# Mutating a minibinder against a Pristionchus prefoldin subunit

The target was a prefoldin subunit from Pristionchus.

Target sequence: MEKFECYVRERLLPDKLNAQKAVDELVTEMREYQSLLVTIDTIVDNELREMETRVNMGNNMFMTANVEDTSRVIVKMLDGLFVSLPIERAREFIPKRIEILQTRISHLEIKMCEIQATIDKMLASINQFQSIQQ

Starting binder sequence: MDDDLEDLLELFLATLVKKARKFEKNEDLPGDLEEFKADFKEFLDFLKKSAPDDPELQDLLDEFDFDLDFFFDFLEEIFKKRKR

Folding the sequences together gives this model.
């Protein structure tokens, strides 16, 4: 009896929580890329070449402050690699990176749903056994 | 979860970053850039086959594969323009 409750409390709930934390981190990273893409599109659409805007895109990426050359942006690729890309190449990279992040988020959300379904089934079984004892 | 796999990926990534910075600074496209790319792609394929039933690991490896392909294509284009 208590082994089901212990398994839910000590394995399934922590696993769900860790998956939720991973989703939150990926959503944050994805929004940083989306914000960078909006900034890049603004530069291209308005042909801004001398933008004096310090842009902080979070911990993983940023656009160069005091940009005398708005034709380039620094983009995080691979863990620990920050590459100065021409804006045209960055516009190719960022949407594809966002799509990859969305796929990872979707898979984690499915995992969380599977964990929750297992929790619900185990709790329902506990309630049935307790009802029978009456 | 896959602490050993994460450690291996970190080592692999650190090696790649170091070599990529060397290529960028030298502005040369040595014949070993193609061999270097092939070696990393072969290793990545091995990792994908080693964890076929774990979607989270496959997603990480696919993300890494995309970044690797994009970065090498970018380096090759830079060196091609230098040659004219």
């Amino acid at each position: 009896m208590e082994k089901f409750e212990c398994y839910v409390r000590e394995r399934l709930l922590p696993d769900k929580l860790n998956a939720q934390k991973a989703v939150d981190e990926l959503v944050t990273e994805m929004r940083e890329y989306q914000s960078l893409l909006v900034t890049i599109d603004t530069i291209v659409d308005n042909e801004l070449r001398e933008m004096e805007t310090r842009v902080n895109m979070g911990n993983n990426m940023f656009m160069t402050a005091n940009v005398e050359d708005t034709s380039r942006v620094i983009v995080k690729m691979l863990d620990g690699l920050f590459v100065s890309l021409p804006i045209e190449r960055a516009r190719e990279f960022i949407p594809k990176r966002i799509e990859i992040l969305q796929t990872r988020i979707s898979h984690l959300e499915i995992k969380m749903c599977e964990i929750q379904a297992t929790i619900d089934k185990m709790l329902a079984s506990i309630n049935q056994f307790q009802s029978i004892q009456q | 979860m896959d602490d050993d796999l994460e450690d291996l990926l970190e080592l692999f990534l650190a090696t790649l970053v170091k070599k990529a910075r060397k290529f960028e600074k030298n502005e040369d496209l040595p014949g070993d850039l193609e061999e270097f790319k092939a070696d990393f792609k072969e290793f990545l394929d091995f990792l994908k086959k080693s964890a076929p039933d774990d979607p989270e690991l496959q997603d990480l490896l696919d993300e890494f594969d995309f970044d690797l392909d994009f970065f090498f294509d970018f380096l090759e284009e830079i060196f091609k323009k230098r040659k004219r």

All structures and binding effects described here were predicted by computation, and none was measured.

1. As for D59S+E63W+F70Y, the binder ended up with worse predicted binding than the starting design. The mutations removed two acids from binder helix 3 and added a hydroxyl to the ring at position 70. Neither design could be placed reliably on the target, so contacts could not explain the drop.

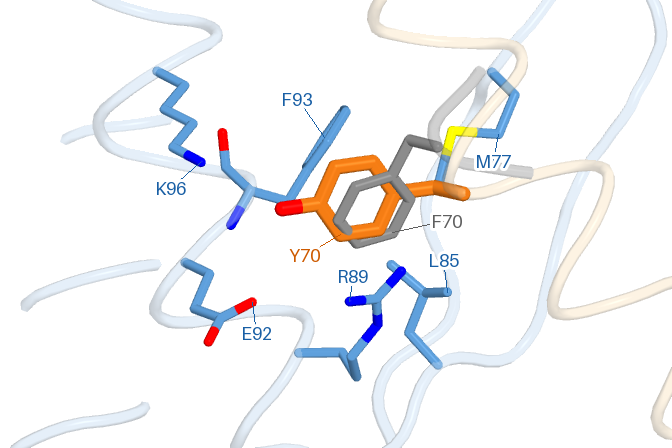
F70Y near target R89, E92 and F93, with the old side chain in gray, the new one in orange and target residues in blue. These views use one predicted model apiece and draw its polar contacts as dashes; a bond that most other predictions lack is treated as absent in the text.

2. When introduced into the starting binder, F66L improved predicted binding. A defined pose emerged, with this helix 3 leucine lying against target F93, K96, R97 and I100. Two hydrophobic residues and the aliphatic stems of two basic ones formed a patch that probably accommodated leucine more easily than a broad, rigid ring. This mutant became the parent.

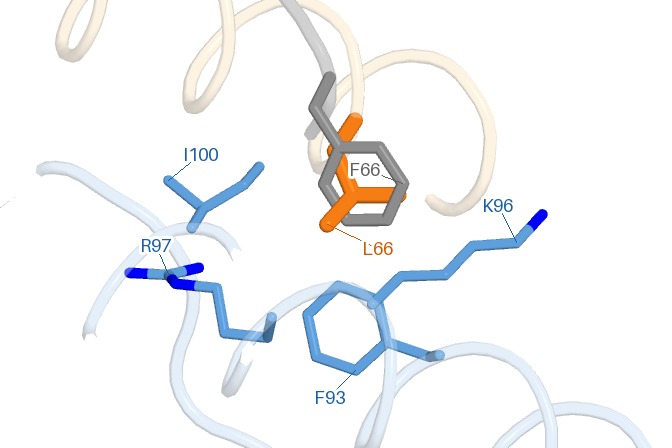
F66L among target F93, K96, R97 and I100.

3. Computationally, the binder carrying F70L+F74Y bound less well than the parent. Binder F70 had rested against target R89, E92 and F93, and F74 against target V83. The mutant had no dependable pose, leaving the two effects inseparable, and was dropped.

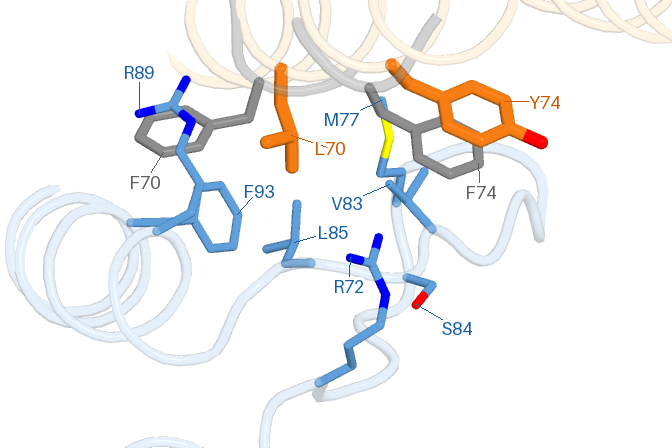
F70L+F74Y with target V83, S84, R89 and F93.

4. The E10Q+D62N+F70W mutant was a far weaker predicted hit than the parent and lost its defined pose. Binder E10 had sat near the like charge of target D79, while D62 only grazed target I100. Neutralizing those acids seemed mild, which cast suspicion on the bulky tryptophan at 70.

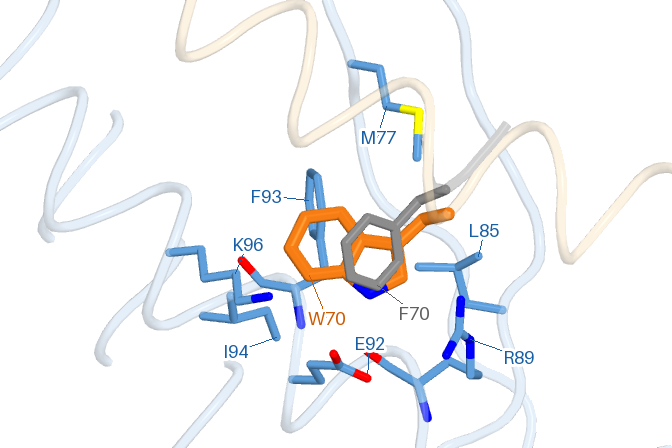
F70W overlaid on the parent's pose, near target M77, L85 and F93.

5. With F70Q alone, the binder ended up with far worse predicted binding and no reliable placement. A polar amide was presumably a poor substitute for a phenyl ring against target F93 and the stems of R89 and E92.

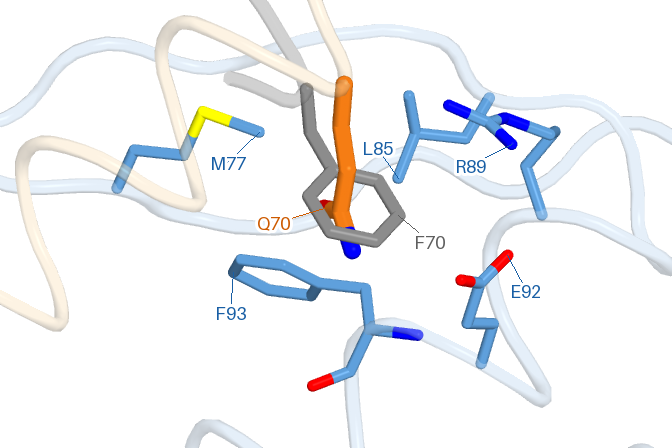
F70Q overlaid on the parent's pose, beside target R89, E92 and F93.

6. Introducing D73F severely impaired predicted binding. Binder D73 had formed a salt bridge with target R89, and the mutant could not be positioned with confidence. With nothing else changed, phenylalanine apparently offered too little to replace that charge pair.

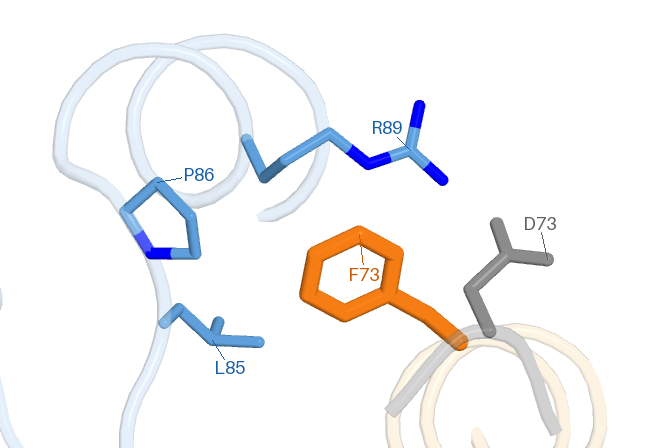
D73F beside target L85, P86 and R89.

7. Computationally, the binder carrying L9I+F74Y bound better than the parent and replaced it. Position 9 made no lasting target contact before or after. Y74 kept the contact with target V83 and added S84, plausibly because tyrosine suited this partly polar stretch of strand. Binder V17 and L68 also gained target L78, and R21 gained L81, while binder E63 lost some packing. Neither mutation could be given sole credit.

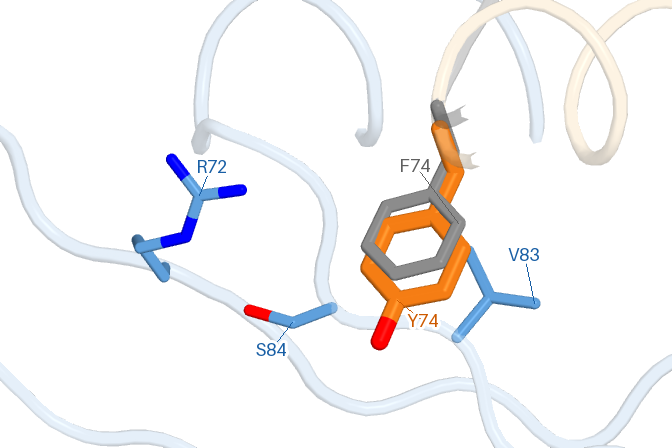
F74Y with target R72, V83 and S84.

8. The V17I+E56D+F70L mutant was a much weaker predicted hit than the parent. Binder V17 had touched target L78 and L81, E56 had paired with target K111, and F70 had nestled among target M77, L85, R89, E92 and F93. These modest substitutions altered three contact sites at once, and no trustworthy pose remained to show which mattered.

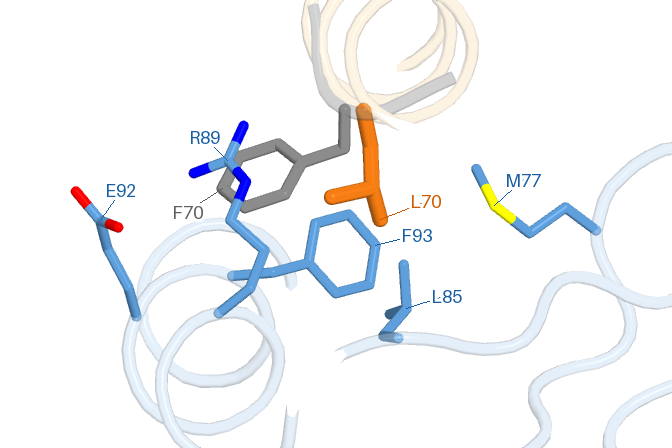
F70L among target M77, L85, R89, E92 and F93.

9. As for L66R+E77Q, predicted binding ended up far worse, with the pose undefined. Arginine put a positive charge where leucine had packed beside target K96 and R97, and glutamine removed the charge that had paired with target R72. Both were likely unfavorable against such basic neighbors.

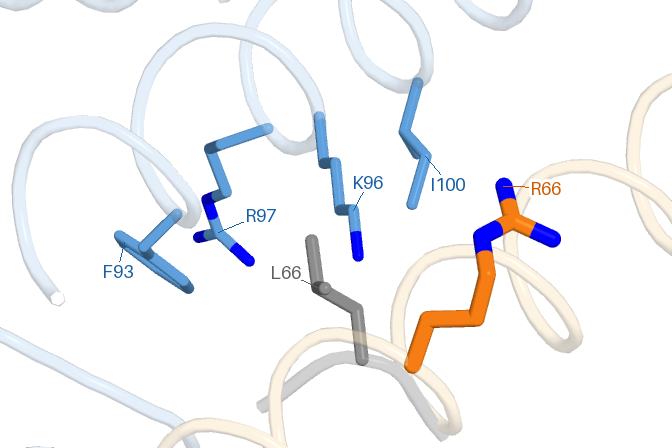
L66R overlaid on the parent's pose, among target F93, K96, R97 and I100.

10. When introduced into the parent, L66E+F70W greatly weakened predicted binding and left no convincing pose. Glutamate might have complemented target K96 and R97, but it would have covered F93 and I100 poorly. Tryptophan may also have crowded the neighboring site, so the blame could not be assigned.

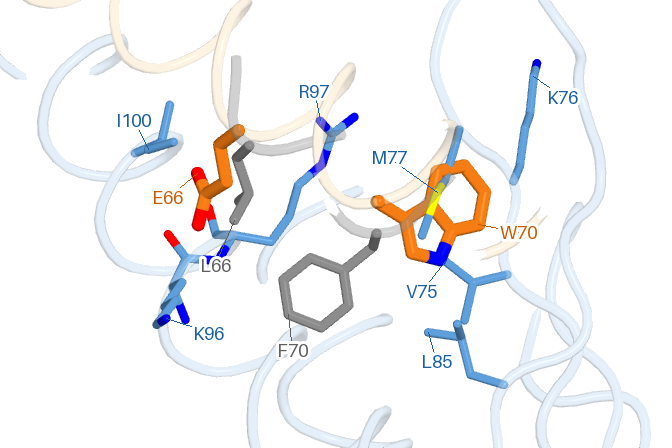
L66E+F70W overlaid on the parent's pose, with target M77, L85, K96, R97 and I100.

11. In the calculations, the binder carrying D59S+F70L bound far less well than the parent. Binder D59 had lain against target R104 and H107, hydrogen bonding to the histidine. Shrinking both it and F70 may have loosened helix 3 at two points, though the mutant's placement was too uncertain to tell.

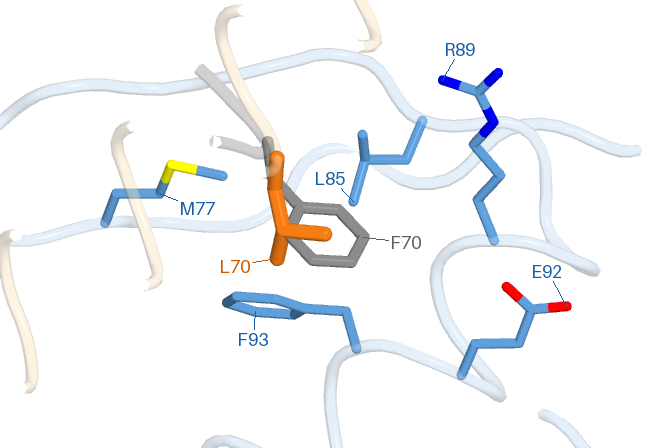
F70L near target M77, L85 and F93.

12. The E63V+F70L+D73Y mutant was a predicted hit comparable to the parent, which was retained. V63 gave up salt bridges to target R97 and R104 but escaped the like charge of target E29. L70 touched target M77, V83, L85 and F93, while Y73 traded its salt bridge for packing against target L85, P86 and R89. The new nonpolar contacts may have offset the losses, so neither F70 nor an acid at 73 was indispensable in this combination.

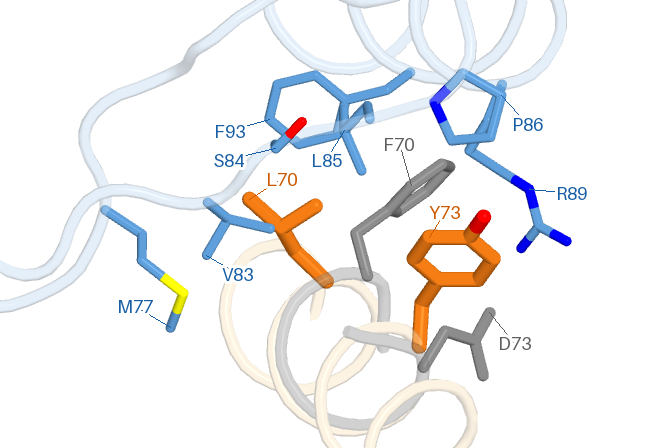
F70L+D73Y with target M77, L85, P86, R89 and F93.

13. With D59E+F64Y+D67Q, the binder ended up binding worse in the prediction. E59 kept the aspartate's contacts and added target T103, whereas Y64 lost hold of target L78. Q67 preserved the hydrogen bond to the L78 backbone and reached target F93, but gave up a salt bridge to R97. These mixed changes did not single out a cause.

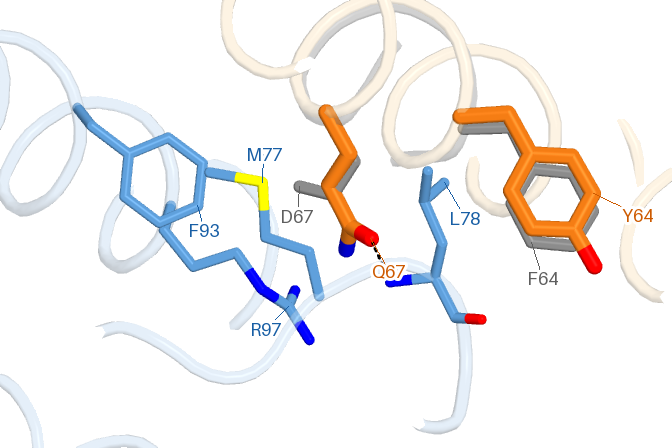
F64Y+D67Q with target M77, L78, F93 and R97.

14. Introducing L13E+D67I improved predicted binding, and both mutations were kept. I67 sat against target M77, L78 and F93 without the aspartate's hydrogen bond or salt bridge, suggesting that this greasy site was well served by a nonpolar side chain. On helix 1, where L13 had made no stable contact, E13 met target L78 and G80 and hydrogen bonded to the G80 backbone. Nearby packing also rearranged, bringing binder L16 onto target L81. Either mutation could have driven the gain.

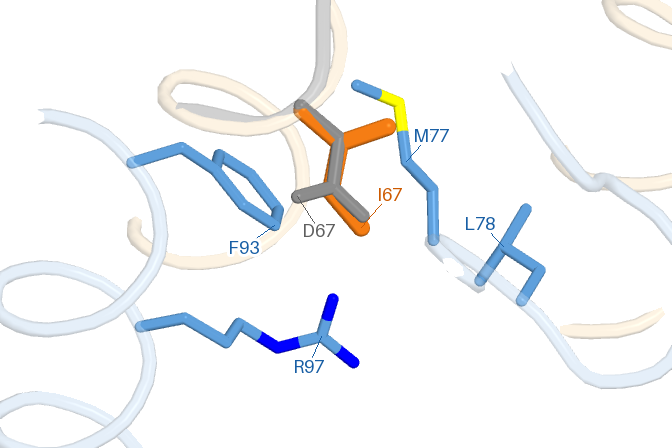
D67I among target M77, L78, F93 and R97.

15. Computationally, the binder carrying E6R+A20N+F71L compared favorably with the parent and succeeded it. N20 reached target L81, which alanine had not, L71 maintained its contact with L81, and position 6 stayed off the interface. Binder V17 gained target G80 and F70 gained target L85, while E13 lost its hydrogen bond. A better fit around L81 was one possible explanation.

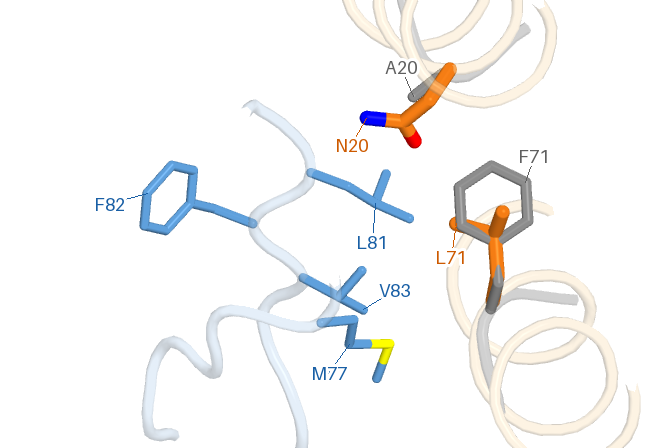
A20N+F71L with target M77, L81, F82 and V83.

16. The F70V+Y74L+E77L mutant was a far weaker predicted hit than the parent. V70 retained only target F93, L74 retained only target V83, and L77 could not form the salt bridge to target R72. The binder shifted, gaining contacts near its N-terminus and losing others at target G80, L81 and H107. Together the mutations probably stripped too much grip from this end of helix 3.

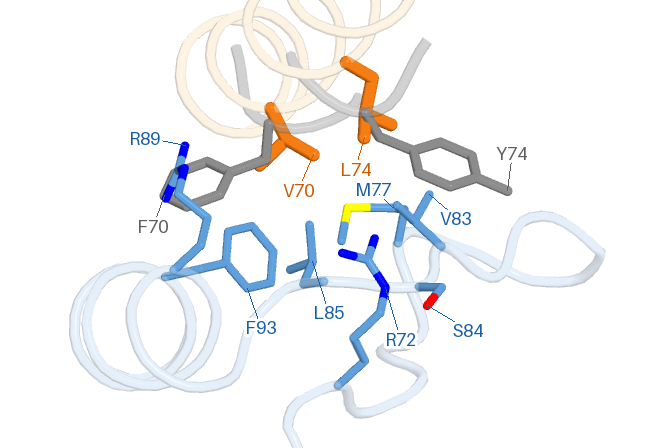
F70V+Y74L with target V83, S84, L85, R89 and F93.

17. As for F23A+D73E, the binder was predicted to bind about as well as before, and the parent stayed. Position 23 had no persistent target contact, and E73 preserved the salt bridge to target R89, whose flexible side chain apparently accepted either length of acid.

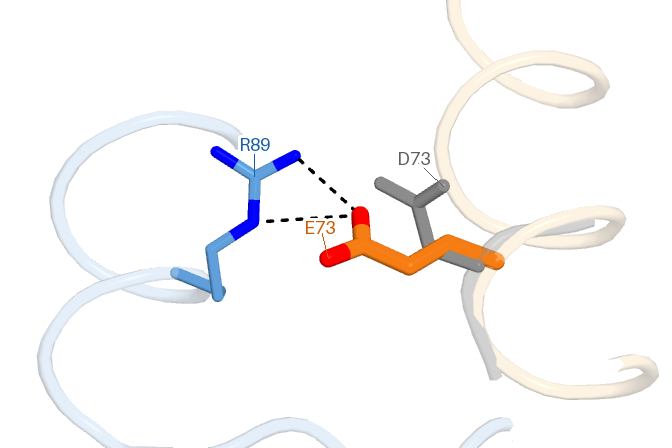
D73E beside target R89.

18. When introduced into the parent, P55I+L61I+F64Y improved predicted binding and was carried forward. I55 touched target H107 as proline had, position 61 remained out of contact, and Y64 only brushed target L78, where phenylalanine had packed. The contacts did not explain the gain, although replacing a proline may have steadied helix 3.

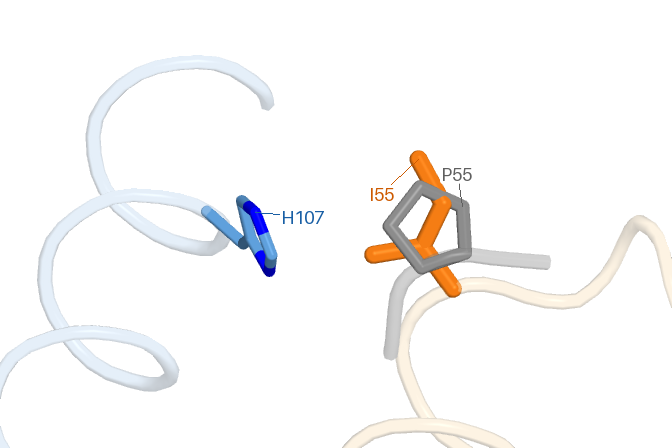
P55I beside target H107.

19. Computationally, the binder carrying T15R+P30G bound comparably to the parent and was not adopted. Neither position, in helices 1 and 2 respectively, engaged the target consistently before or after, in keeping with the neutral result.

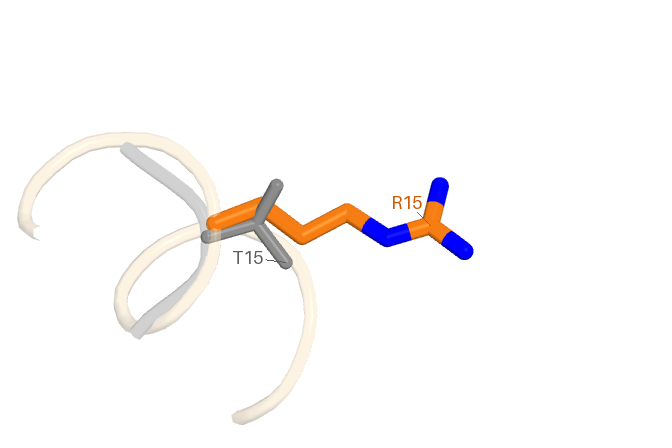
T15R, with no target residue close enough to be drawn.

The best design was mutant 18, whose predicted binding was far better than that of the starting binder. It carried E6R+L9I+L13E+A20N+P55I+L61I+F64Y+F66L+D67I+F71L+Y74 in a confidently modelled complex, the last coming from F74Y.

Final binder sequence: MDDDLRDLIELFEATLVKKNRKFEKNEDLPGDLEEFKADFKEFLDFLKKSAPDDIELQDLIDEYDLILDFLFDYLEEIFKKRKR

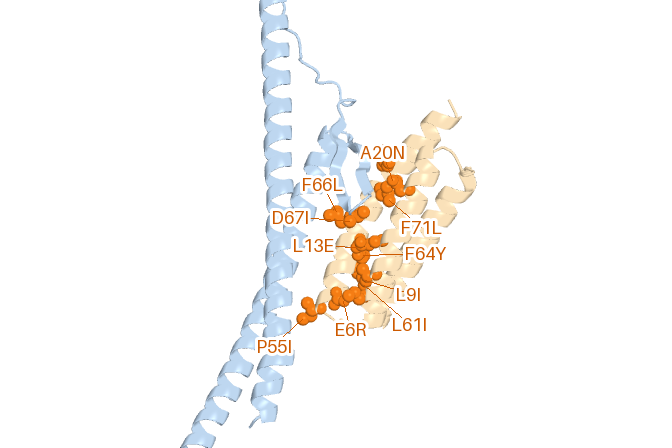
The final complex, with the target in pale blue, the binder in pale orange and side chains that differ from the start as orange spheres.

Against this target, the predictions favored a hydrophobic stripe along binder helix 3. Leucine at 66, facing target F93, K96, R97 and I100, was the only improvement isolated by a single mutation. Beside it, the best design used isoleucine at 67 against target M77, L78 and F93, phenylalanine at 70 against L85 and F93, leucine at 71 against L81, and tyrosine at 74 over V83 and S84. From helix 1, binder E13, L16, V17 and N20 covered target L78, G80 and L81.

Around that stripe, the favored designs set acids against the target's basic residues: binder D59 at target R104 and H107, E63 at R97 and R104, aspartate or glutamate at 73 opposite R89, and E77 at R72. The predictions disfavored glutamine at 70, phenylalanine alone at 73, and the combinations that put either charge at 66. Every mutant that replaced F70 fared worse except the one pairing leucine with E63V+D73Y, so the safest predicted choice was to keep that phenylalanine, with aliphatic neighbors at the center and acids at the rim.